Antibody variants against the Grimontia nickel uptake substrate-specific transmembrane region

The target is the nickel uptake substrate-specific transmembrane region from Grimontia, possibly a single domain of it: MKKTLATALLMLAASPVFAANTDITVVPVPGGAFVTVTQDGQPLEGTEVVTKPEIFGAKVTDDQGRAFFSASPQITQRVEFSVTDTDGHKVSQTRTIERRE
The binder is an antibody Fv with a heavy chain (HC) and a light chain (LC), each numbered sequentially from its first residue. The first parent sequence is: VH: EVQLVQSGAEVKKPGESLKISCKGSGYTFTSYLIGWVRQMPGKGLEWMGIINPDSSNTRYSPSFQGQVTISADKSISTAYLQWSSLKASDTAMYYCARALKRRSANAFDIWGQGTMVTVSS VL: DIQMTQSPSTLSASVGDRVTITCRASQSIGKFLAWYQQRPGKAPKLLIYKASTLQSGVPSRFSGSGSGTEFTLTISSLQPDDFATYYCQHYVQGSTTLTFGQGTKVEIK

Computed backbone of the complex, before any changes:
Amino acid sequence: MKKTLATALLMLAASPVFAANTDITVVPVPGGAFVTVTQDGQPLEGTEVVTKPEIFGAKVTDDQGRAFFSASPQITQRVEFSVTDTDGHKVSQTRTIERRE
Amino acid sequence: EVQLVQSGAEVKKPGESLKISCKGSGYTFTSYLIGWVRQMPGKGLEWMGIINPDSSNTRYSPSFQGQVTISADKSISTAYLQWSSLKASDTAMYYCARALKRRSANAFDIWGQGTMVTVSS
Amino acid sequence: DIQMTQSPSTLSASVGDRVTITCRASQSIGKFLAWYQQRPGKAPKLLIYKASTLQSGVPSRFSGSGSGTEFTLTISSLQPDDFATYYCQHYVQGSTTLTFGQGTKVEIK
């Protein structure tokens, strides 16, 4: 009755370094946001950051993994910021972006 | 020496299946994406799709979605391009190429020598 | 989808000429553009990546510039080995396509 735990521990010992750990950080400002994307703690450059709703557009991250969105939305609204890594994993963060008066 | 070596030229008839290969050597195969590029006779380069060999995650150009299958076997450092039923319009040169996948978008820095596929009655 | 448009499609030049090839992207790709050279009967070869960085082993007469949507490949003094077709390509991660430009053939005048 103890085979299951030993098997699970052996499988965990083989955990790969290829388990990419992609993170997105969105800091809202009036009418926009600063976005930072990292993978395994390092900047993820040349990656398209897309938004939903699409009116905020898409931006490509720079050498420091950063993109800046500046729009003049007509209403305060929630905006999803996302990237898709090379493994097909979508990583996103949704923030409220205030209308700039 | 870093190389991508492709399987040899193929002469096929319409309706036949085909699987061509691209073997990487001299580098860590799973650290790179493998892309496939078509070049029809006298024409330019067309991106067909790309695979992450480690996860098997695959992305296709809309023009090629459903027309070909891209796959990889990382245990033998090999990527594949496959047709279930060839058409005469598939006559072309097919290249594989690698791009580094980690922390940065990267260009195709190493290319295979190409595989000529001829499909005729 | 991000479309890439090259100009000119064909260019006639002499050894020693300065050659300029332009690539336009349909939306901003930052600096994530590559230039490739393809000689007749050969596989493509990477010349320039990140818009302006020379690949190792590429002669210094090749240079690239631009960011965003407009990019230029320049050959400062054309050599016999440079008569070839040149392609631009964006390689933005997460894009639905990794599109090539249609190519620019550089021919002897």
Every structure and every binding outcome on this page is computed; nothing has been measured.

Here's the takeaway for HC p.Ser31Arg, p.Lys101Arg, p.Arg102Leu and p.Ala105Ser, made together: predicted binding deteriorates. In the parent sequence, Ala105 in CDR-H3 pairs backbone to backbone with target Glu45 and lies against target Gly46. Lys101 and Arg102, in the same loop, only graze target Thr86 and Gln39, and Ser31 in CDR-H1 has no steady contact. The variant's binding pose is too uncertain to read new contacts. Losing the positive charge at 102 may hurt beside an acidic target, but the four edits can't be separated. The parent sequence stays.

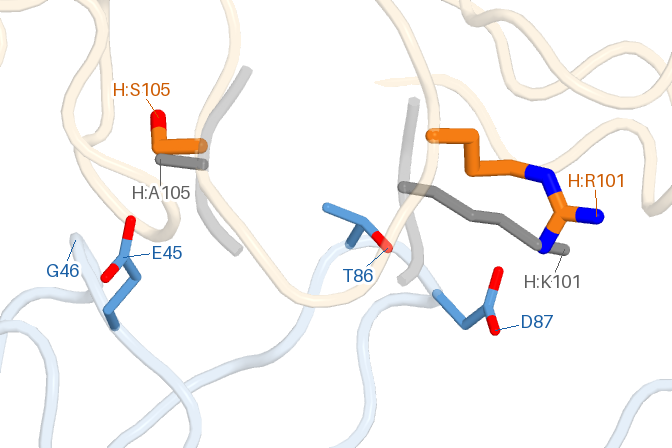
Close-up of HC p.Ala105Ser and p.Lys101Arg with target Glu45, Gly46, Thr86 and Asp87; the old side chains are gray, the new ones orange and the target's residues blue. These views use one predicted model apiece and draw its polar contacts as dashes; the description keeps to bonds found in a majority of the models.

With LC p.Gln93Ser, the overall complex seems more loosely bound, by prediction. Gln93 sits in CDR-L3, where its backbone pairs with target Gly46 and Glu48 while its side chain hydrogen-bonds to target Thr47 and also touches Thr86. Ser93 is not placed reliably enough to say which of these contacts survive. The likely problem is reach: serine is polar too, but much shorter. The edit is dropped.

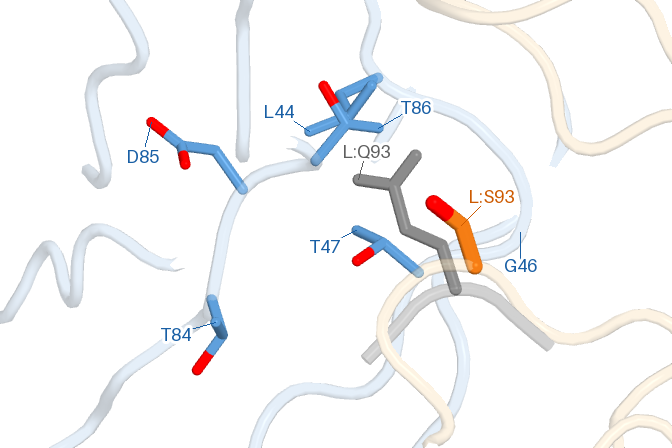
Close-up of LC p.Gln93Ser with target Leu44, Gly46, Thr47, Thr84, Asp85 and Thr86.

Taken on its own, LC p.Gly30Leu appears to favor binding in the model. Gly30, in CDR-L1, has no steady contact with the target; Leu30 covers target Val60 and Asp62. On the heavy chain, Asn52 gains a hydrogen bond to the backbone of target Thr86 and Asn57 now touches target Gly88, while LC Gln27 loses its hydrogen bond to target Glu48. The gain probably comes from new hydrophobic surface against Val60. Leu30 is carried into the new parent sequence.

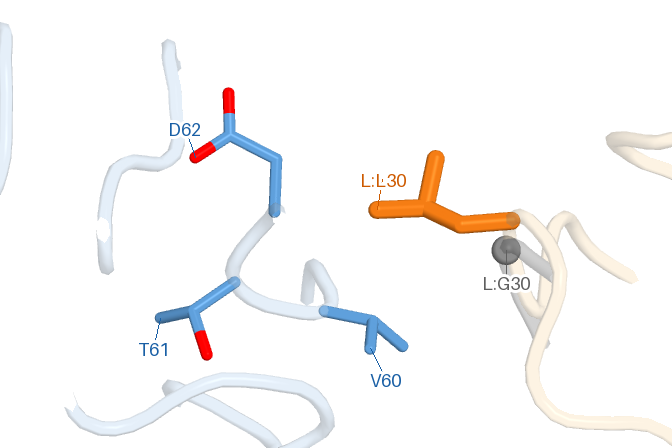
Close-up of LC p.Gly30Leu with target Val60, Thr61 and Asp62.

Binding with LC p.Phe32Tyr improves, again by prediction. Phe32, also in CDR-L1, lies against target Glu45, Gly46 and Val60. Tyr32 keeps all three contacts and adds a hydrogen bond to Glu45. HC Asn57 also picks up a hydrogen bond to the backbone of target Thr86. A plausible reading is that tyrosine keeps the aromatic ring and adds a polar group where the target can use one. Tyr32 joins the parent sequence.

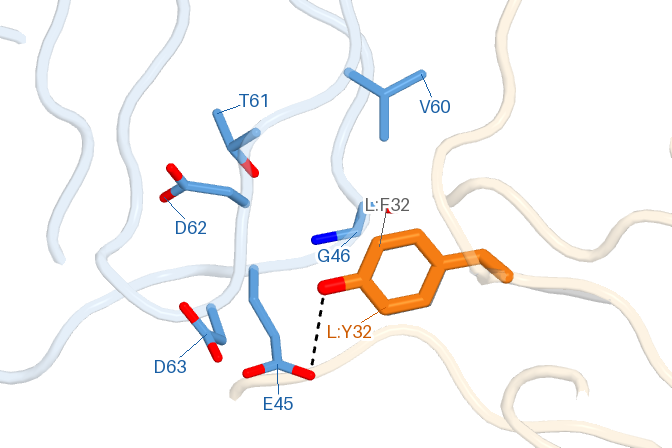
Close-up of LC p.Phe32Tyr with target Glu45, Gly46, Val60, Thr61, Asp62 and Asp63.

HC p.Ala105Pro on the binder: predicted binding is about flat vs the running best. Pro105 gives up the backbone pairing with target Glu45 but rests on both Glu45 and Gly46. HC Arg103 reaches target Leu44, while HC Asn52 loses its contacts with Thr86 and HC Ser55 its contact with Asp87. Proline is poorly suited to backbone hydrogen bonding, which fits the lost pairing; the added packing may offset it. The parent sequence keeps Ala105.

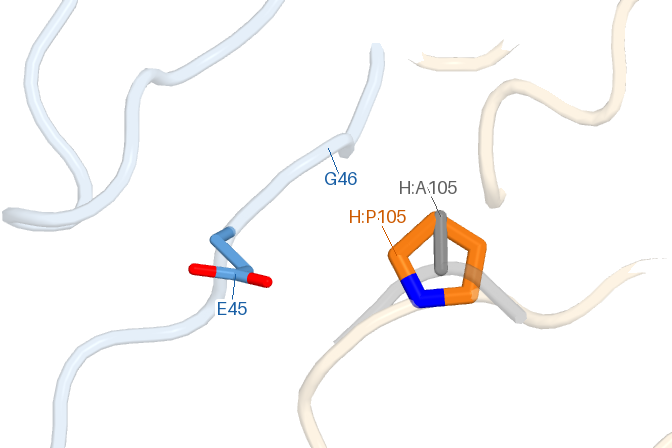
Close-up of HC p.Ala105Pro with target Glu45 and Gly46.

Here's the takeaway for HC p.Ser55Pro and p.Lys101Leu with LC p.Leu30Tyr and p.Val92Thr: predicted binding deteriorates sharply. In the parent sequence, Ser55 in CDR-H2 touches target Asp87, Lys101 grazes Thr86, Leu30 covers Val60 and Asp62, and Val92 in CDR-L3 sits on Glu48 and Val60. None of the replacements has a reliable pose. The set removes a positive charge and trades greasy side chains for more polar ones near Val60, either of which could hurt, but no single edit can be blamed. All four are dropped.

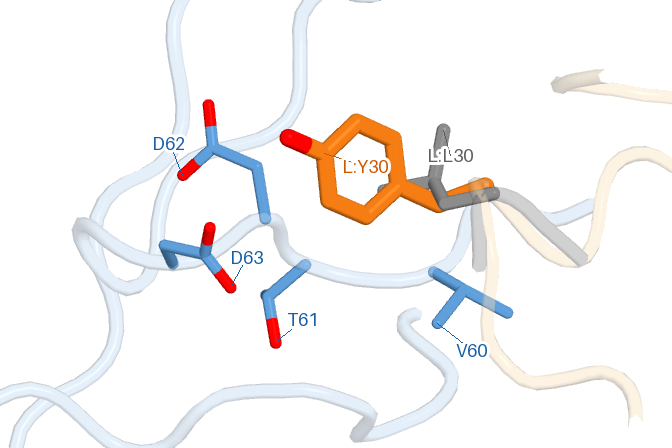
Close-up of LC p.Leu30Tyr with target Val60, Thr61, Asp62 and Asp63.

With HC p.Asn57Thr and p.Ser104Gln plus LC p.Val92Ser and p.Ser95Tyr, the overall complex seems much more loosely bound, by prediction. Asn57 in CDR-H2 hydrogen-bonds to the backbone of target Thr86 and touches Asp87 and Gly88; Ser104 in CDR-H3 hydrogen-bonds to Glu45; Val92 covers Glu48 and Val60; Ser95 in CDR-L3 only grazes Glu48. The new side chains can't be placed with confidence. Three of the four positions were making real contacts, so the damage may be shared. The parent sequence is unchanged.

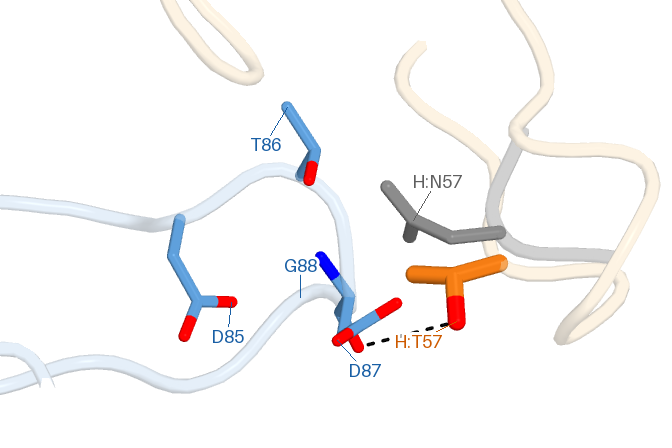
Close-up of HC p.Asn57Thr with target Asp85, Thr86, Asp87 and Gly88.

Taken on its own, LC p.Thr97Pro appears to favor binding in the model. Residue 97 is in CDR-L3 and has no steady contact with the target before or after the edit. The visible change is next door: Ser95 now hydrogen-bonds to target Glu48 through both its side chain and its backbone. Proline is more rigid than threonine and may hold the loop in a shape that helps Ser95, though the contacts don't prove it. Pro97 goes into the parent sequence.

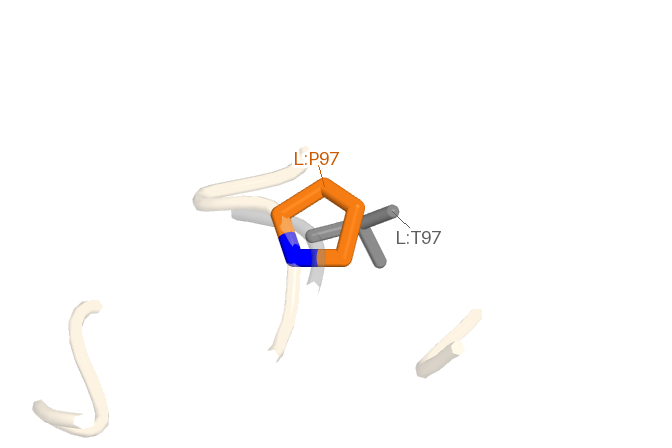
Close-up of LC p.Thr97Pro, with no target residue near enough to be drawn.

Binding with HC p.Leu33Tyr and p.Arg103Gln plus LC p.Leu30Tyr and p.Thr96Ile worsens greatly, by prediction. Tyr33 in CDR-H1 still touches target Thr86, and Tyr30 still covers Val60 and Asp62. Gln103 in CDR-H3 keeps its contact with Gln42 but loses the backbone hydrogen bonds that Arg103 made to Gln39 and Glu45, and Ile96 in CDR-L3 no longer touches Glu48. HC Asn52 and Asn57 both lose their hydrogen bonds to the Thr86 backbone. Fewer polar contacts are a likely factor, but the edits can't be ranked. None is kept.

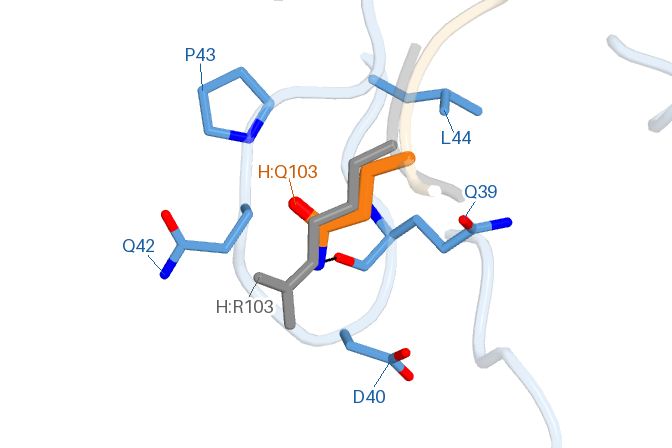
Close-up of HC p.Arg103Gln with target Gln39, Asp40, Gln42, Pro43 and Leu44.

HC p.Ala105Pro on the binder, retried now that the parent sequence carries LC Pro97: predicted binding is again about flat vs the running best. Pro105 once more swaps the backbone pairing with target Glu45 for packing on Glu45 and Gly46. On the light chain, Tyr32 gains a hydrogen bond to the Gly46 backbone and Lys31 loses its salt bridge with Asp63. Gains and losses may simply cancel. Ala105 stays.

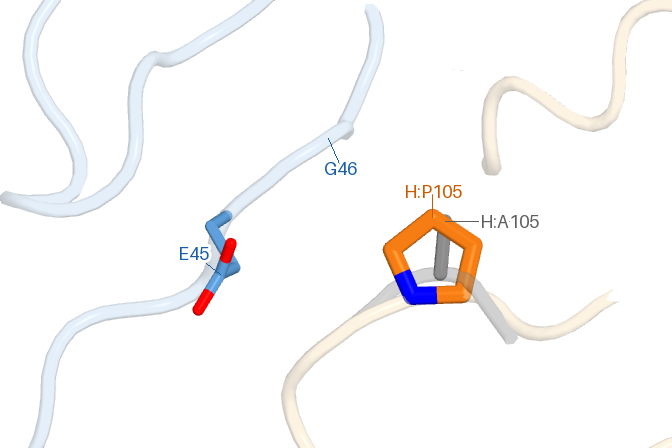
Close-up of HC p.Ala105Pro with target Glu45 and Gly46.

Here's the takeaway for HC p.Ala105Pro combined with LC p.Leu33Val, p.Tyr91Thr and p.Thr96Tyr: predicted binding improves. The edited residues themselves touch little: Pro105 and Thr91 only graze target Glu45 and Gly46, while Val33 and Tyr96 have no steady contact. The gains are elsewhere. HC Lys101 makes a backbone hydrogen bond to Thr86, HC Arg102 reaches Ala20, and LC Tyr32 hydrogen-bonds to the Asp63 backbone. Since p.Ala105Pro alone is flat twice, the benefit probably needs the light-chain edits, but the contacts don't say which. All four enter the parent sequence.

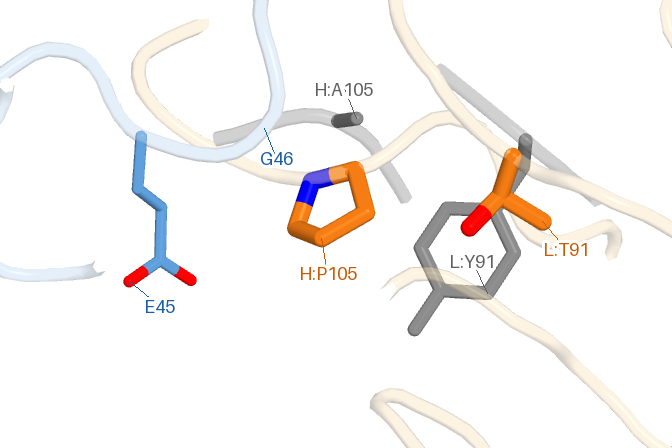
Close-up of HC p.Ala105Pro and LC p.Tyr91Thr with target Glu45 and Gly46.

With HC p.Asn52Tyr, the overall complex seems more loosely bound, by prediction. Asn52 in CDR-H2 hydrogen-bonds to target Asp87 and to the Thr86 backbone. Tyr52 packs on Thr86, Asp87 and Gly88 but makes neither hydrogen bond, and HC Leu33 loses its contact with Thr86. Neighboring Ser55, Asn57 and Arg59 form new hydrogen bonds to the target's backbone, evidently without making up the difference. Tyrosine's bulk probably disturbs a site that suits a small polar residue. Asn52 stays.

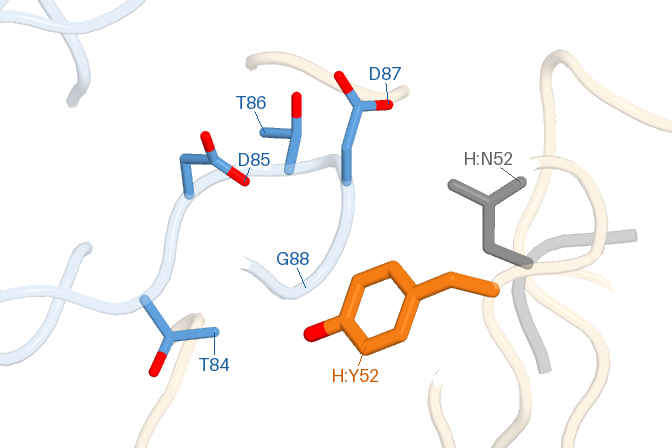
Close-up of HC p.Asn52Tyr with target Thr84, Asp85, Thr86, Asp87 and Gly88.

Taken on its own, HC p.Asn52Ser appears to be roughly binding-neutral in the model. Ser52 keeps the hydrogen bond to target Asp87 and loses the one to the Thr86 backbone. HC Ser55 adds a hydrogen bond to Asp87, and HC Lys101 takes over the salt bridge with Asp87 that Arg102 held. Serine is small and polar like asparagine, which may be why little changes. The parent sequence keeps Asn52.

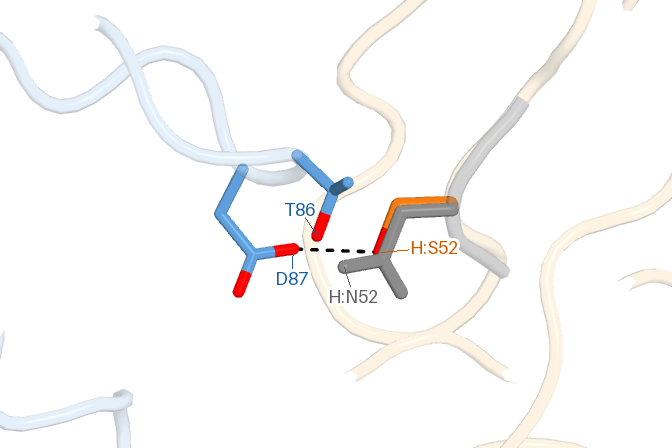
Close-up of HC p.Asn52Ser with target Thr86 and Asp87.

Binding with HC p.Ser55Asp worsens, by prediction. Ser55 touches target Asp87; Asp55 instead hydrogen-bonds to target His89. HC Asn52 loses its hydrogen bonds to the Asp87 side chain and the Thr86 backbone, and HC Leu33 leaves Thr86, although HC Lys101 gains a salt bridge with Asp87. A second negative charge near Asp87 is the likely cost. The edit is dropped.

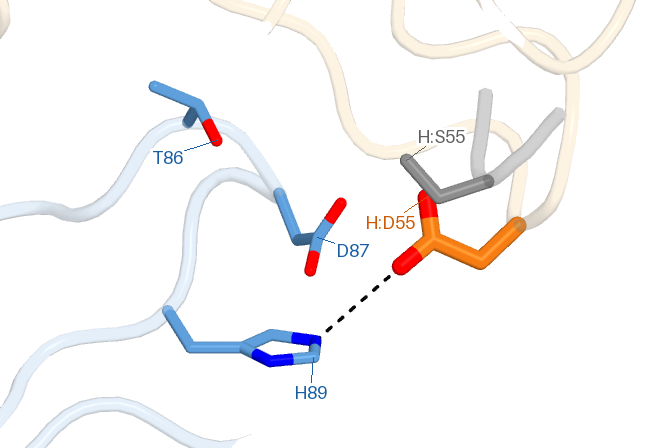
Close-up of HC p.Ser55Asp with target Thr86, Asp87 and His89.

LC p.Ser95Asp on the binder: predicted binding is down vs the running best. Ser95 hydrogen-bonds to target Glu48. Asp95 stays against Glu48 but loses that bond and puts one negative charge beside another, and the repulsion probably explains the drop. HC Arg103 also loses its contact with Gln39. Ser95 stays.

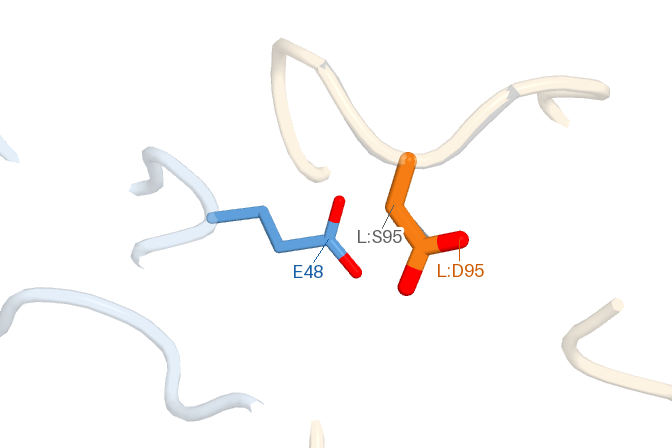
Close-up of LC p.Ser95Asp with target Glu48.

The best design overall is therefore the parent sequence carrying HC p.Ala105Pro and LC p.Gly30Leu, p.Phe32Tyr, p.Leu33Val, p.Tyr91Thr, p.Thr96Tyr and p.Thr97Pro. It is predicted to bind far better than the first parent sequence: VH: EVQLVQSGAEVKKPGESLKISCKGSGYTFTSYLIGWVRQMPGKGLEWMGIINPDSSNTRYSPSFQGQVTISADKSISTAYLQWSSLKASDTAMYYCARALKRRSPNAFDIWGQGTMVTVSS VL: DIQMTQSPSTLSASVGDRVTITCRASQSILKYVAWYQQRPGKAPKLLIYKASTLQSGVPSRFSGSGSGTEFTLTISSLQPDDFATYYCQHTVQGSYPLTFGQGTKVEIK

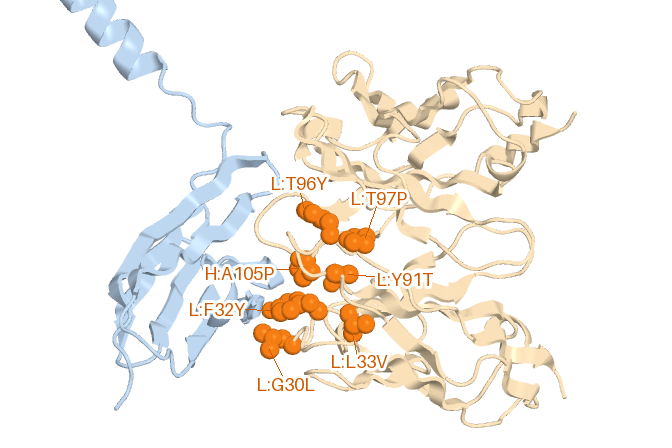
The whole final complex, with the target in pale blue, the binder in pale orange and the side chains that differ from the first parent sequence as orange spheres.

What the predictions favor against this target is a binder that answers its acidic residues with polar or positive side chains and covers Val60 with hydrophobic ones. On the heavy chain, a small polar residue suits position 52, where Asn and Ser perform alike and Tyr does worse. Ser is favored over Asp at 55, and Asn57 is worth keeping for its contacts with Thr86, Asp87 and Gly88. Lys101 and Arg102 place positive charge near Asp87. Replacements at 57, 101 and 102 fail only in groups, so the case for those residues is weaker.

On the light chain, the predictions favor Leu at 30, Tyr at 32 and Gln at 93. Val92 also covers Val60, though its polar replacements were only tried alongside other edits. Ser95 suits Glu48. Lys31 and Lys50 form salt bridges with Asp63 and Glu45 in the final model, but neither was varied. Pro97 shows that a residue without target contacts can still help. The clearest things to avoid are added negative charge near Asp87 or Glu48, a bulky ring at HC 52, and a shortened side chain at LC 93.